Refining an antibody Fv against lysozyme

The target is a lysozyme, with the sequence: MDEDNEAQLVVELRVDEGVRYTPYRDTKGFLTVGAGHNLDASPLPDGWTYPLTDDLVNVLLESDLQNVFDDLDNALPWWRGMDDVRQRVICNMCFNLGLTKLLGFRNTLTAMRQGRYADAATGMLASAWASQVGARAARLANMMKNGV

The starting antibody Fv is: VH: QVQLVESGGGVVRPGRSLRLSCAASGFTIEDIDANWVRQAPGKGLEWVAYINTFFDITYYRDSVKGRFTISRDDSKNTLYLQMNSLRTEDTAVYYCARIAYEEIGDYWLPLGMDVWGLGTTVTVSS VL: DIVMTQSPLSLSVTPGEPASISCRSSQSLLESDGSTNLDWYLQKPGHSPQLLIYLVSNRFSGVPDRFSGSGSGTEYTLKISRVEAEDVGVYYCMQERLDSKTFGQGTKLEIK

Modelled complex:
Amino acid sequence: MDEDNEAQLVVELRVDEGVRYTPYRDTKGFLTVGAGHNLDASPLPDGWTYPLTDDLVNVLLESDLQNVFDDLDNALPWWRGMDDVRQRVICNMCFNLGLTKLLGFRNTLTAMRQGRYADAATGMLASAWASQVGARAARLANMMKNGV
Amino acid sequence: QVQLVESGGGVVRPGRSLRLSCAASGFTIEDIDANWVRQAPGKGLEWVAYINTFFDITYYRDSVKGRFTISRDDSKNTLYLQMNSLRTEDTAVYYCARIAYEEIGDYWLPLGMDVWGLGTTVTVSS
Amino acid sequence: DIVMTQSPLSLSVTPGEPASISCRSSQSLLESDGSTNLDWYLQKPGHSPQLLIYLVSNRFSGVPDRFSGSGSGTEYTLKISRVEAEDVGVYYCMQERLDSKTFGQGTKLEIK
């Protein structure tokens, strides 16, 4: 993902996850900070204190995104062949779901790989995930369908 | 009736190769997740390798990376484990096992390994 | 690699009494998506392993309701409310991240 596209993804994830500078319990009960960083899964580096600065929130988010890129590169290497917008969609989904749950979208991911983006958008909306995240899924599905 | 049958085990010297087969019946391997799991004599279970045939994803335990390779032949409905540069510590019964799924709409929820073969024995000794 | 440590390694139980097997991981099994792939298997003498519990607490089809799983983070437990003779064998927990999978050492269950 090029630098400008990654910067746009960071903006979108800060909005979608919300930014918090001290720990809180998210809607699923997980201890969370920054832009959707799950503290129960990944503790902060030694020496960090609360409240986090915006710079540290971005450091944490960029580190989490590198894990997303590594996961997608290994499992779905075709993802980088999509346009900038659709790259951001699959990264946003992976960030939110995790790789294991994302791989549960077999028909949807096949449609993305084949460039059948309207079918992929339909598959995204037909999921339990779409019901759980609501407007986030609707926006991402529109981006998948239309490329903007 | 769903079934997995391993074959190709044997006795070999260190540094040699073997290819294990895992033949499926009652279901197709074109759309599955599976593990190879081994058990040394008198020891516990140890994961060896994973394949997802739908996405063509493979993962290996560190001690076998670069030596072992999973492959598939869809026309024979068979998975393979190519084992090169065998070591005495690779001596074990080798199982292949299918990972079960629950299909929820267009979403596939992985469960655990529901179908196991009977195993094939690999002995690596000088 | 995540190390899975089972306790006890051997268990001798009078029929009809409860049994409890614990499994501790060297790091949290909670994934960033909130999921935990922790399974329990039973290997009866002379047989291949069989699935008992998946995703911490879900009984696999055909598994008797006397088996239950629980836990979170680094601590997981398999309970058998009333042990029967057919429950004899070796019990394994398994963590199942996509790219790394680890069994516990096993717990041998015997009847007194």

Heavy- and light-chain residues carry the prefixes H: and L:, and unprefixed residues belong to lysozyme. Numbering is sequential along each chain. All structures and outcomes here come from computation, not from experiment.

The site is largely helical. Arg106 forms a salt bridge with H:Asp33 and is surrounded by the aromatic H:Phe54, H:Phe55, H:Tyr101 and H:Trp108. H:Tyr107 covers Lys101, Gly104 and Phe105. The light chain reaches Phe30, Asp40 and the stretch from Leu97 to Lys101. Each mutant is built on, and compared with, the best design so far.

H:Asp106→Leu + L:Gly34→Met + L:Asn37→Ser is predicted to weaken binding. The leucine settles against Ala126, but the methionine only grazes the target and the serine makes no lasting contact. L:Asp33 also loses its packing against Leu97. The added hydrophobic surface appears to find too little to cover, and the starting design stays.

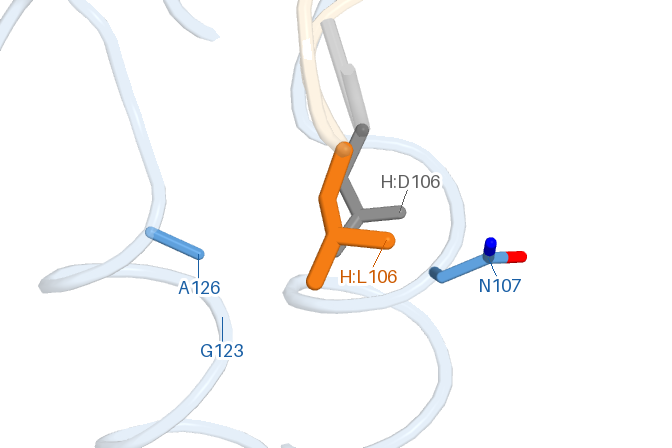
H:Asp106→Leu near Asn107, Gly123 and Ala126, with the old side chain gray, the new one orange and target residues blue. The close-ups each come from a single predicted structure, whose polar contacts are dashed; some don't hold up in repeat predictions, and the text doesn't count them.

With H:Trp108→Glu + L:Gly34→Met + L:Leu98→Ile, the modelled interface deteriorates. The glutamate keeps the backbone hydrogen bond to Gly104 and adds a salt bridge to Arg106. The methionine meets Asp26, Lys28 and Phe30, and the isoleucine still touches Leu99. These contacts do not explain the loss, although burying a charge in place of a ring may cost more than a salt bridge repays.

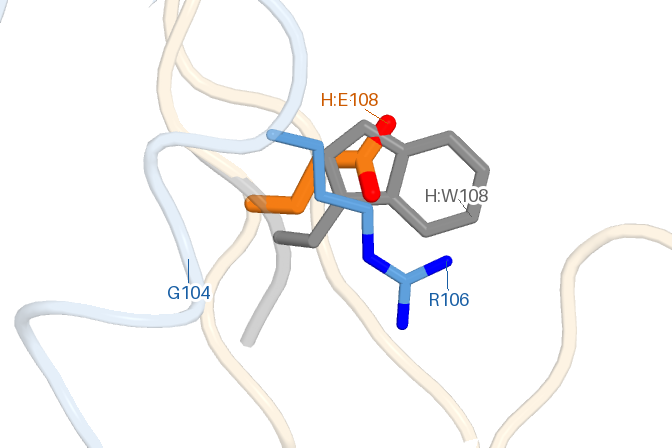
H:Trp108→Glu beside Gly104 and Arg106.

H:Phe54→Arg + H:Phe55→Met + L:Asn37→Thr is predicted to weaken binding greatly, and the antibody can no longer be placed reliably. Both original rings lie against Arg106, with H:Phe55 also covering Leu76, Leu103 and Leu109. Removing them while bringing a positive charge near Arg106 is a plausible cause.

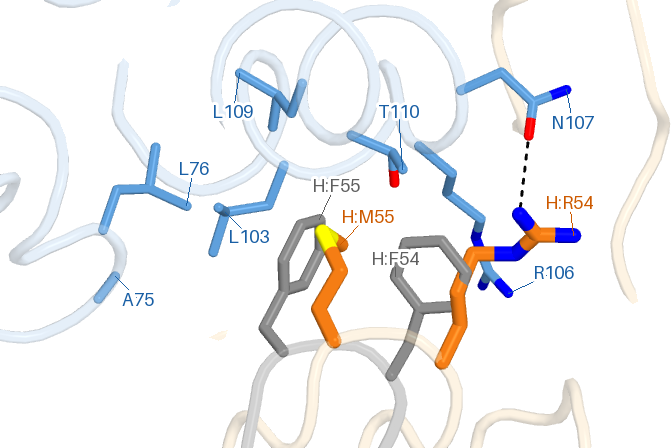
H:Phe54→Arg + H:Phe55→Met, shown with Leu76, Leu103, Arg106 and Leu109.

The modelled interface improves with H:Tyr107→Phe + H:Trp108→Tyr, and both substitutions are carried forward. The phenylalanine still covers Gly104 and Phe105, while the tyrosine preserves the backbone bond to Gly104 and the packing against Arg106. No new contact accounts for the gain, and H:Tyr101 even loses its hydrogen bond to Arg106. The smaller aromatics may simply fit more comfortably.

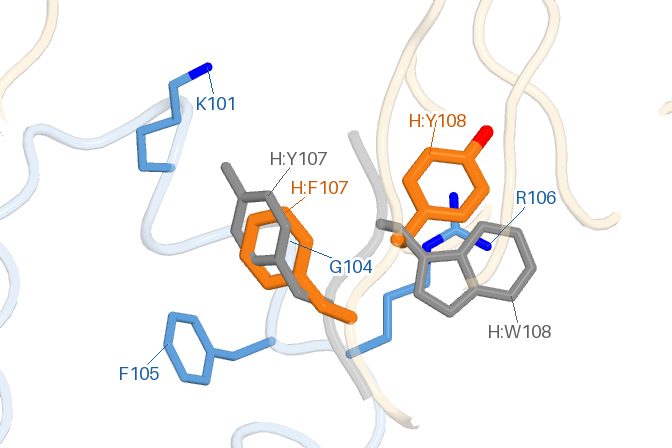
H:Tyr107→Phe + H:Trp108→Tyr with Lys101, Gly104, Phe105 and Arg106.

H:Asn52→Tyr + L:Ser32→Met + L:Leu98→Gln makes the modelled interface deteriorate sharply. Yet the tyrosine adds hydrogen bonds to Arg106 and the Leu103 backbone, and the methionine reaches Val133. The visible loss is at L:98, where polar glutamine gives up leucine's hydrophobic contact with Leu99. That loss, or crowding around Arg106, may outweigh the additions.

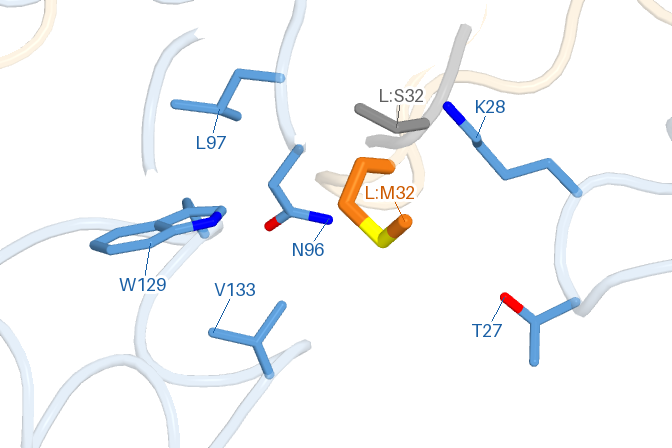
L:Ser32→Met with Asn96, Leu97, Trp129 and Val133.

L:Leu30→Val + L:Ser32→Arg + L:Asp33→Gly is predicted to strengthen binding and becomes the best design so far. Valine touches Asp40 and Ala41 as well as Phe30. Where serine only brushed Asn96, arginine lies against Phe95 and forms a salt bridge with Asp71. Glycine hydrogen-bonds to Lys101 through its backbone, and L:Glu31 gains a bond to Thr100. The loop seems to fit better as a whole, so no single substitution can take the credit.

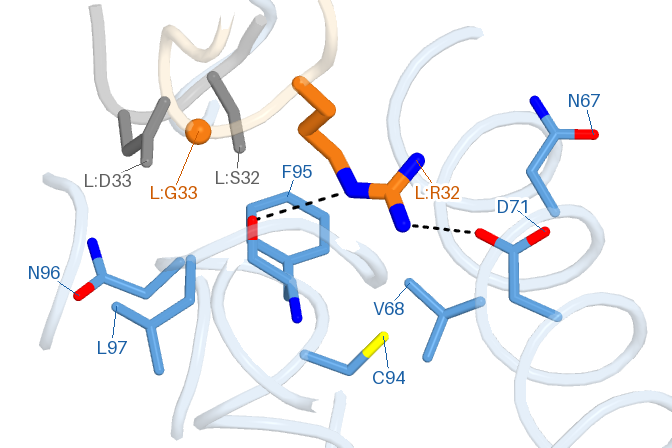
L:Ser32→Arg + L:Asp33→Gly near Asp71, Phe95 and Leu97, with the old binder superimposed on the new pose.

Predicted binding weakens with H:Phe107→Leu + L:Gly34→Leu + L:Ser35→Asn. H:Leu107 keeps Phe105 but loses Lys101 and Gly104, suggesting that a flat ring spans this surface better. L:Leu34 finds Leu97 and Lys101, but the antibody shifts, and the light chain loses contacts with Asp40 and Thr100. Either chain could be responsible.

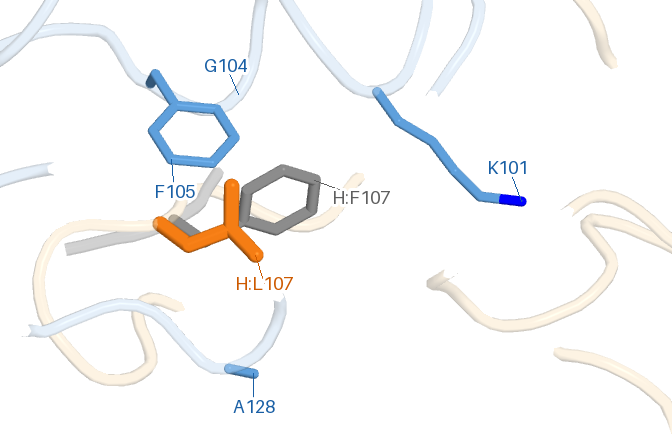
H:Phe107→Leu with Lys101, Gly104, Phe105 and Ala128.

L:Arg32→Asn + L:Ser35→Leu leaves predicted binding about the same and is not kept. Asparagine gives up the Asp71 salt bridge and the Phe95 contact, while leucine gains packing against Thr100 and Lys101. The two effects may cancel, or both may be small.

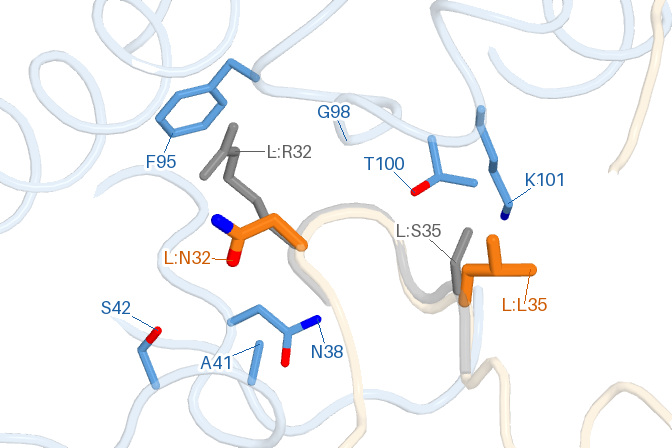
L:Arg32→Asn + L:Ser35→Leu with Asn38, Phe95, Thr100 and Lys101.

After H:Tyr108→Phe + L:Gly33→Ala, the modelled interface is hardly better or worse, so the best design so far stands. Phenylalanine makes the same contacts as tyrosine, which suggests the hydroxyl is dispensable. Alanine trades the Lys101 hydrogen bond for contact with Leu97, while L:Arg32 leaves Asp71 for Asp64 and the Cys94 backbone.

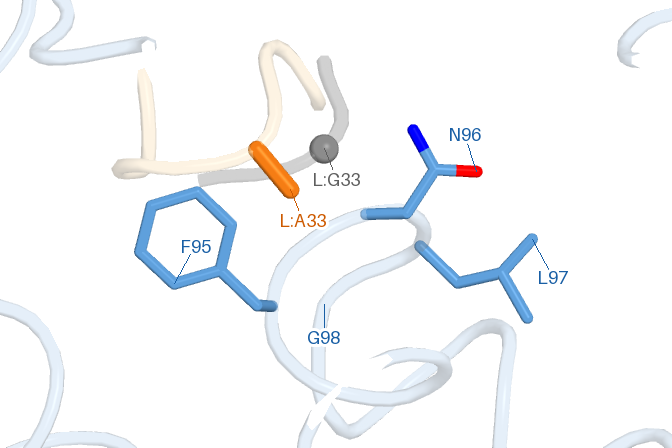
L:Gly33→Ala beside Phe95, Asn96, Leu97 and Gly98.

H:Ile104→Glu + L:Asn37→Tyr + L:Lys101→Arg has little effect on predicted binding and is set aside. The tyrosine rests against Thr100, but the two new charged residues scarcely engage the target. Nearby bonds merely change partners: L:Arg32 pairs with Asp64 instead of Asp71, and Lys101 bonds to L:Ser35 instead of L:Gly33.

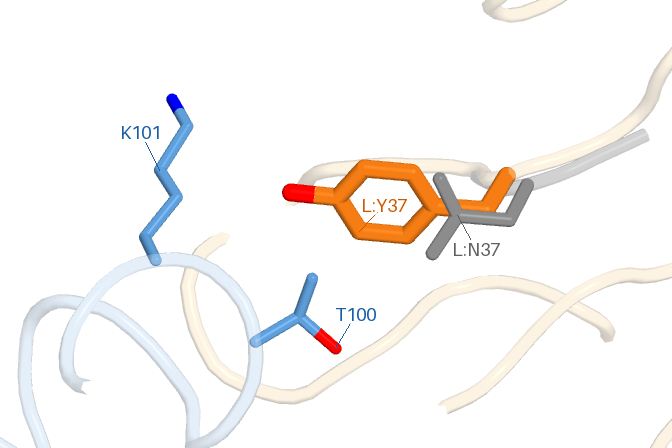
L:Asn37→Tyr beside Thr100 and Lys101.

The mutant L:Gly34→Asn + L:Asn37→Pro + L:Leu98→Asp is predicted to bind more weakly. Asparagine gains contact with Phe30 and a hydrogen bond to Asn38, but aspartate abandons Leu99, and proline has no stable partner. The lost hydrophobic contact is one possible cause. Another is backbone strain, since removing glycine and adding proline both restrict a loop's shape.

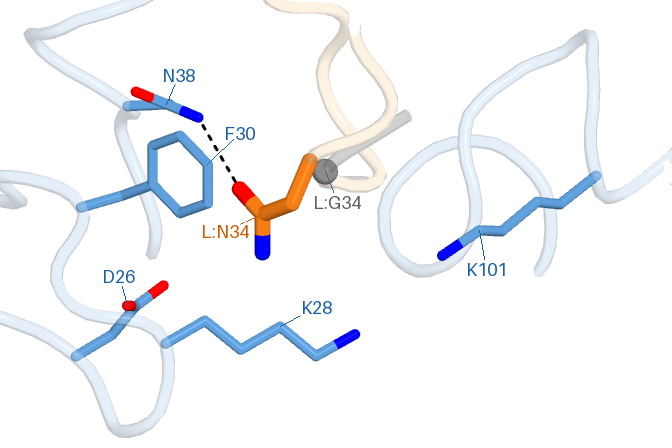
L:Gly34→Asn with Phe30, Asn38 and Lys101.

With H:Phe107→Tyr + L:Gly33→Tyr, predicted binding stays roughly level, and neither substitution is kept. The restored H:Tyr107 hydrogen-bonds to the Lys101 backbone, and L:Tyr33 reaches Leu97, Trp129 and Gln132. However, the antibody moves, losing its Asp40 contacts and the bond from H:Asp31 to Arg106, which may offset those gains.

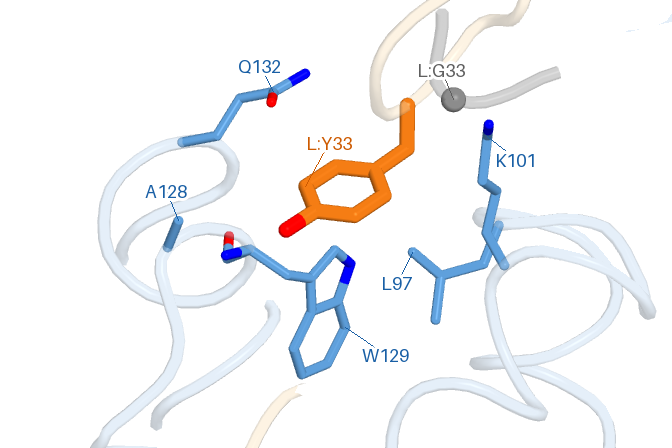
L:Gly33→Tyr near Leu97, Trp129 and Gln132, with the old binder superimposed on the new pose.

H:Asp31→Asn + H:Asp33→Glu + L:Asp99→Ser improves the modelled interface and is carried forward. The contacts offer little explanation. H:Asn31 keeps the backbone bond to Arg106, H:Glu33 loses the salt bridge, and L:99 remains without a stable contact, though H:Tyr108 gains packing against Gly104. Shedding two negative charges might help, for example by lowering the cost of displacing water.

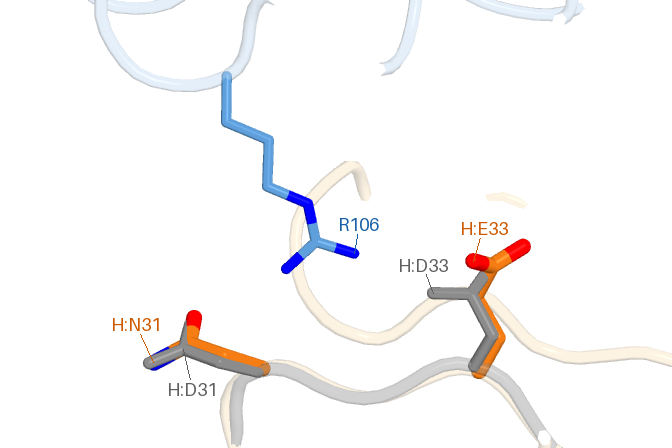
H:Asp31→Asn + H:Asp33→Glu around Arg106.

H:Asn52→His + H:Phe55→Leu + L:Ser35→Leu makes no appreciable difference to predicted binding and is not adopted. Histidine packs against Arg106, L:Leu35 adds contact with Lys101, and salt bridges form from H:Glu33 to Arg106 and from H:Asp56 to Arg113. H:Leu55 holds Leu103 and Leu109 but no longer reaches Leu76 or Arg106, perhaps cancelling the gains.

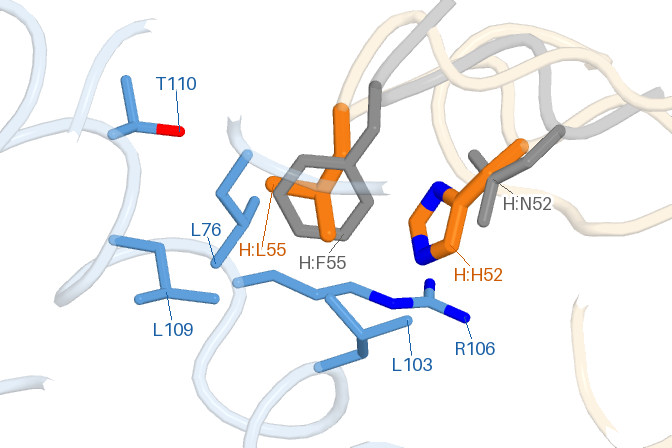
H:Asn52→His + H:Phe55→Leu with Leu76, Leu103, Arg106 and Leu109.

The best design overall combines H:Asp31→Asn + H:Asp33→Glu + H:Tyr107→Phe + H:Trp108→Tyr with L:Leu30→Val + L:Ser32→Arg + L:Asp33→Gly + L:Asp99→Ser. Its interface is modelled with confidence, and it is predicted to bind far better than the starting design.

Its sequence is: VH: QVQLVESGGGVVRPGRSLRLSCAASGFTIENIEANWVRQAPGKGLEWVAYINTFFDITYYRDSVKGRFTISRDDSKNTLYLQMNSLRTEDTAVYYCARIAYEEIGDFYLPLGMDVWGLGTTVTVSS VL: DIVMTQSPLSLSVTPGEPASISCRSSQSLVERGGSTNLDWYLQKPGHSPQLLIYLVSNRFSGVPDRFSGSGSGTEYTLKISRVEAEDVGVYYCMQERLSSKTFGQGTKLEIK

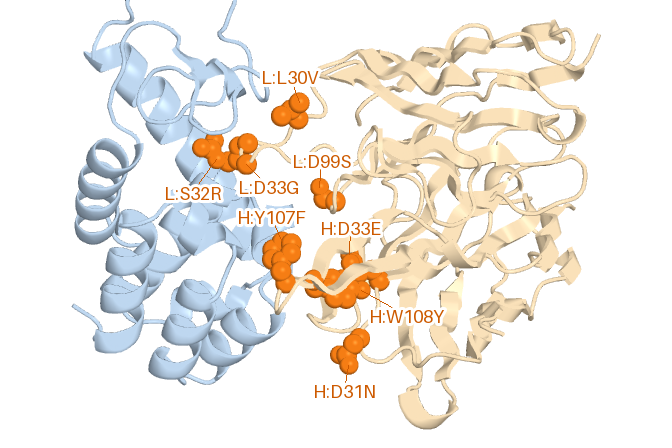
The final complex, with lysozyme pale blue, the antibody pale orange and the substituted side chains as orange spheres.

Against this target, the predictions favor aromatic heavy-chain residues around Gly104, Phe105 and Arg106. H:Phe54 and H:Phe55 flank Arg106, with the latter also covering the leucine patch, although leucine at H:55 is tolerated alongside other changes. Phenylalanine or tyrosine suits H:107 and H:108, where the H:108 backbone bonds to Gly104. A salt bridge to Arg106 appears optional.

On the light chain, they favor the combination of compact L:Val30 against Phe30, long L:Arg32 reaching Phe95 and a nearby aspartate, and L:Gly33 beside Lys101, though L:32 and L:33 accept alternatives. They also favor keeping L:Gly34 small and L:Leu98 against Leu99: every mutant altering either fares worse, although neither is changed alone. The clearest things to avoid are replacing both H:54 and H:55 rings, removing the ring at H:107 or H:108, and assuming that extra contacts must improve predicted binding.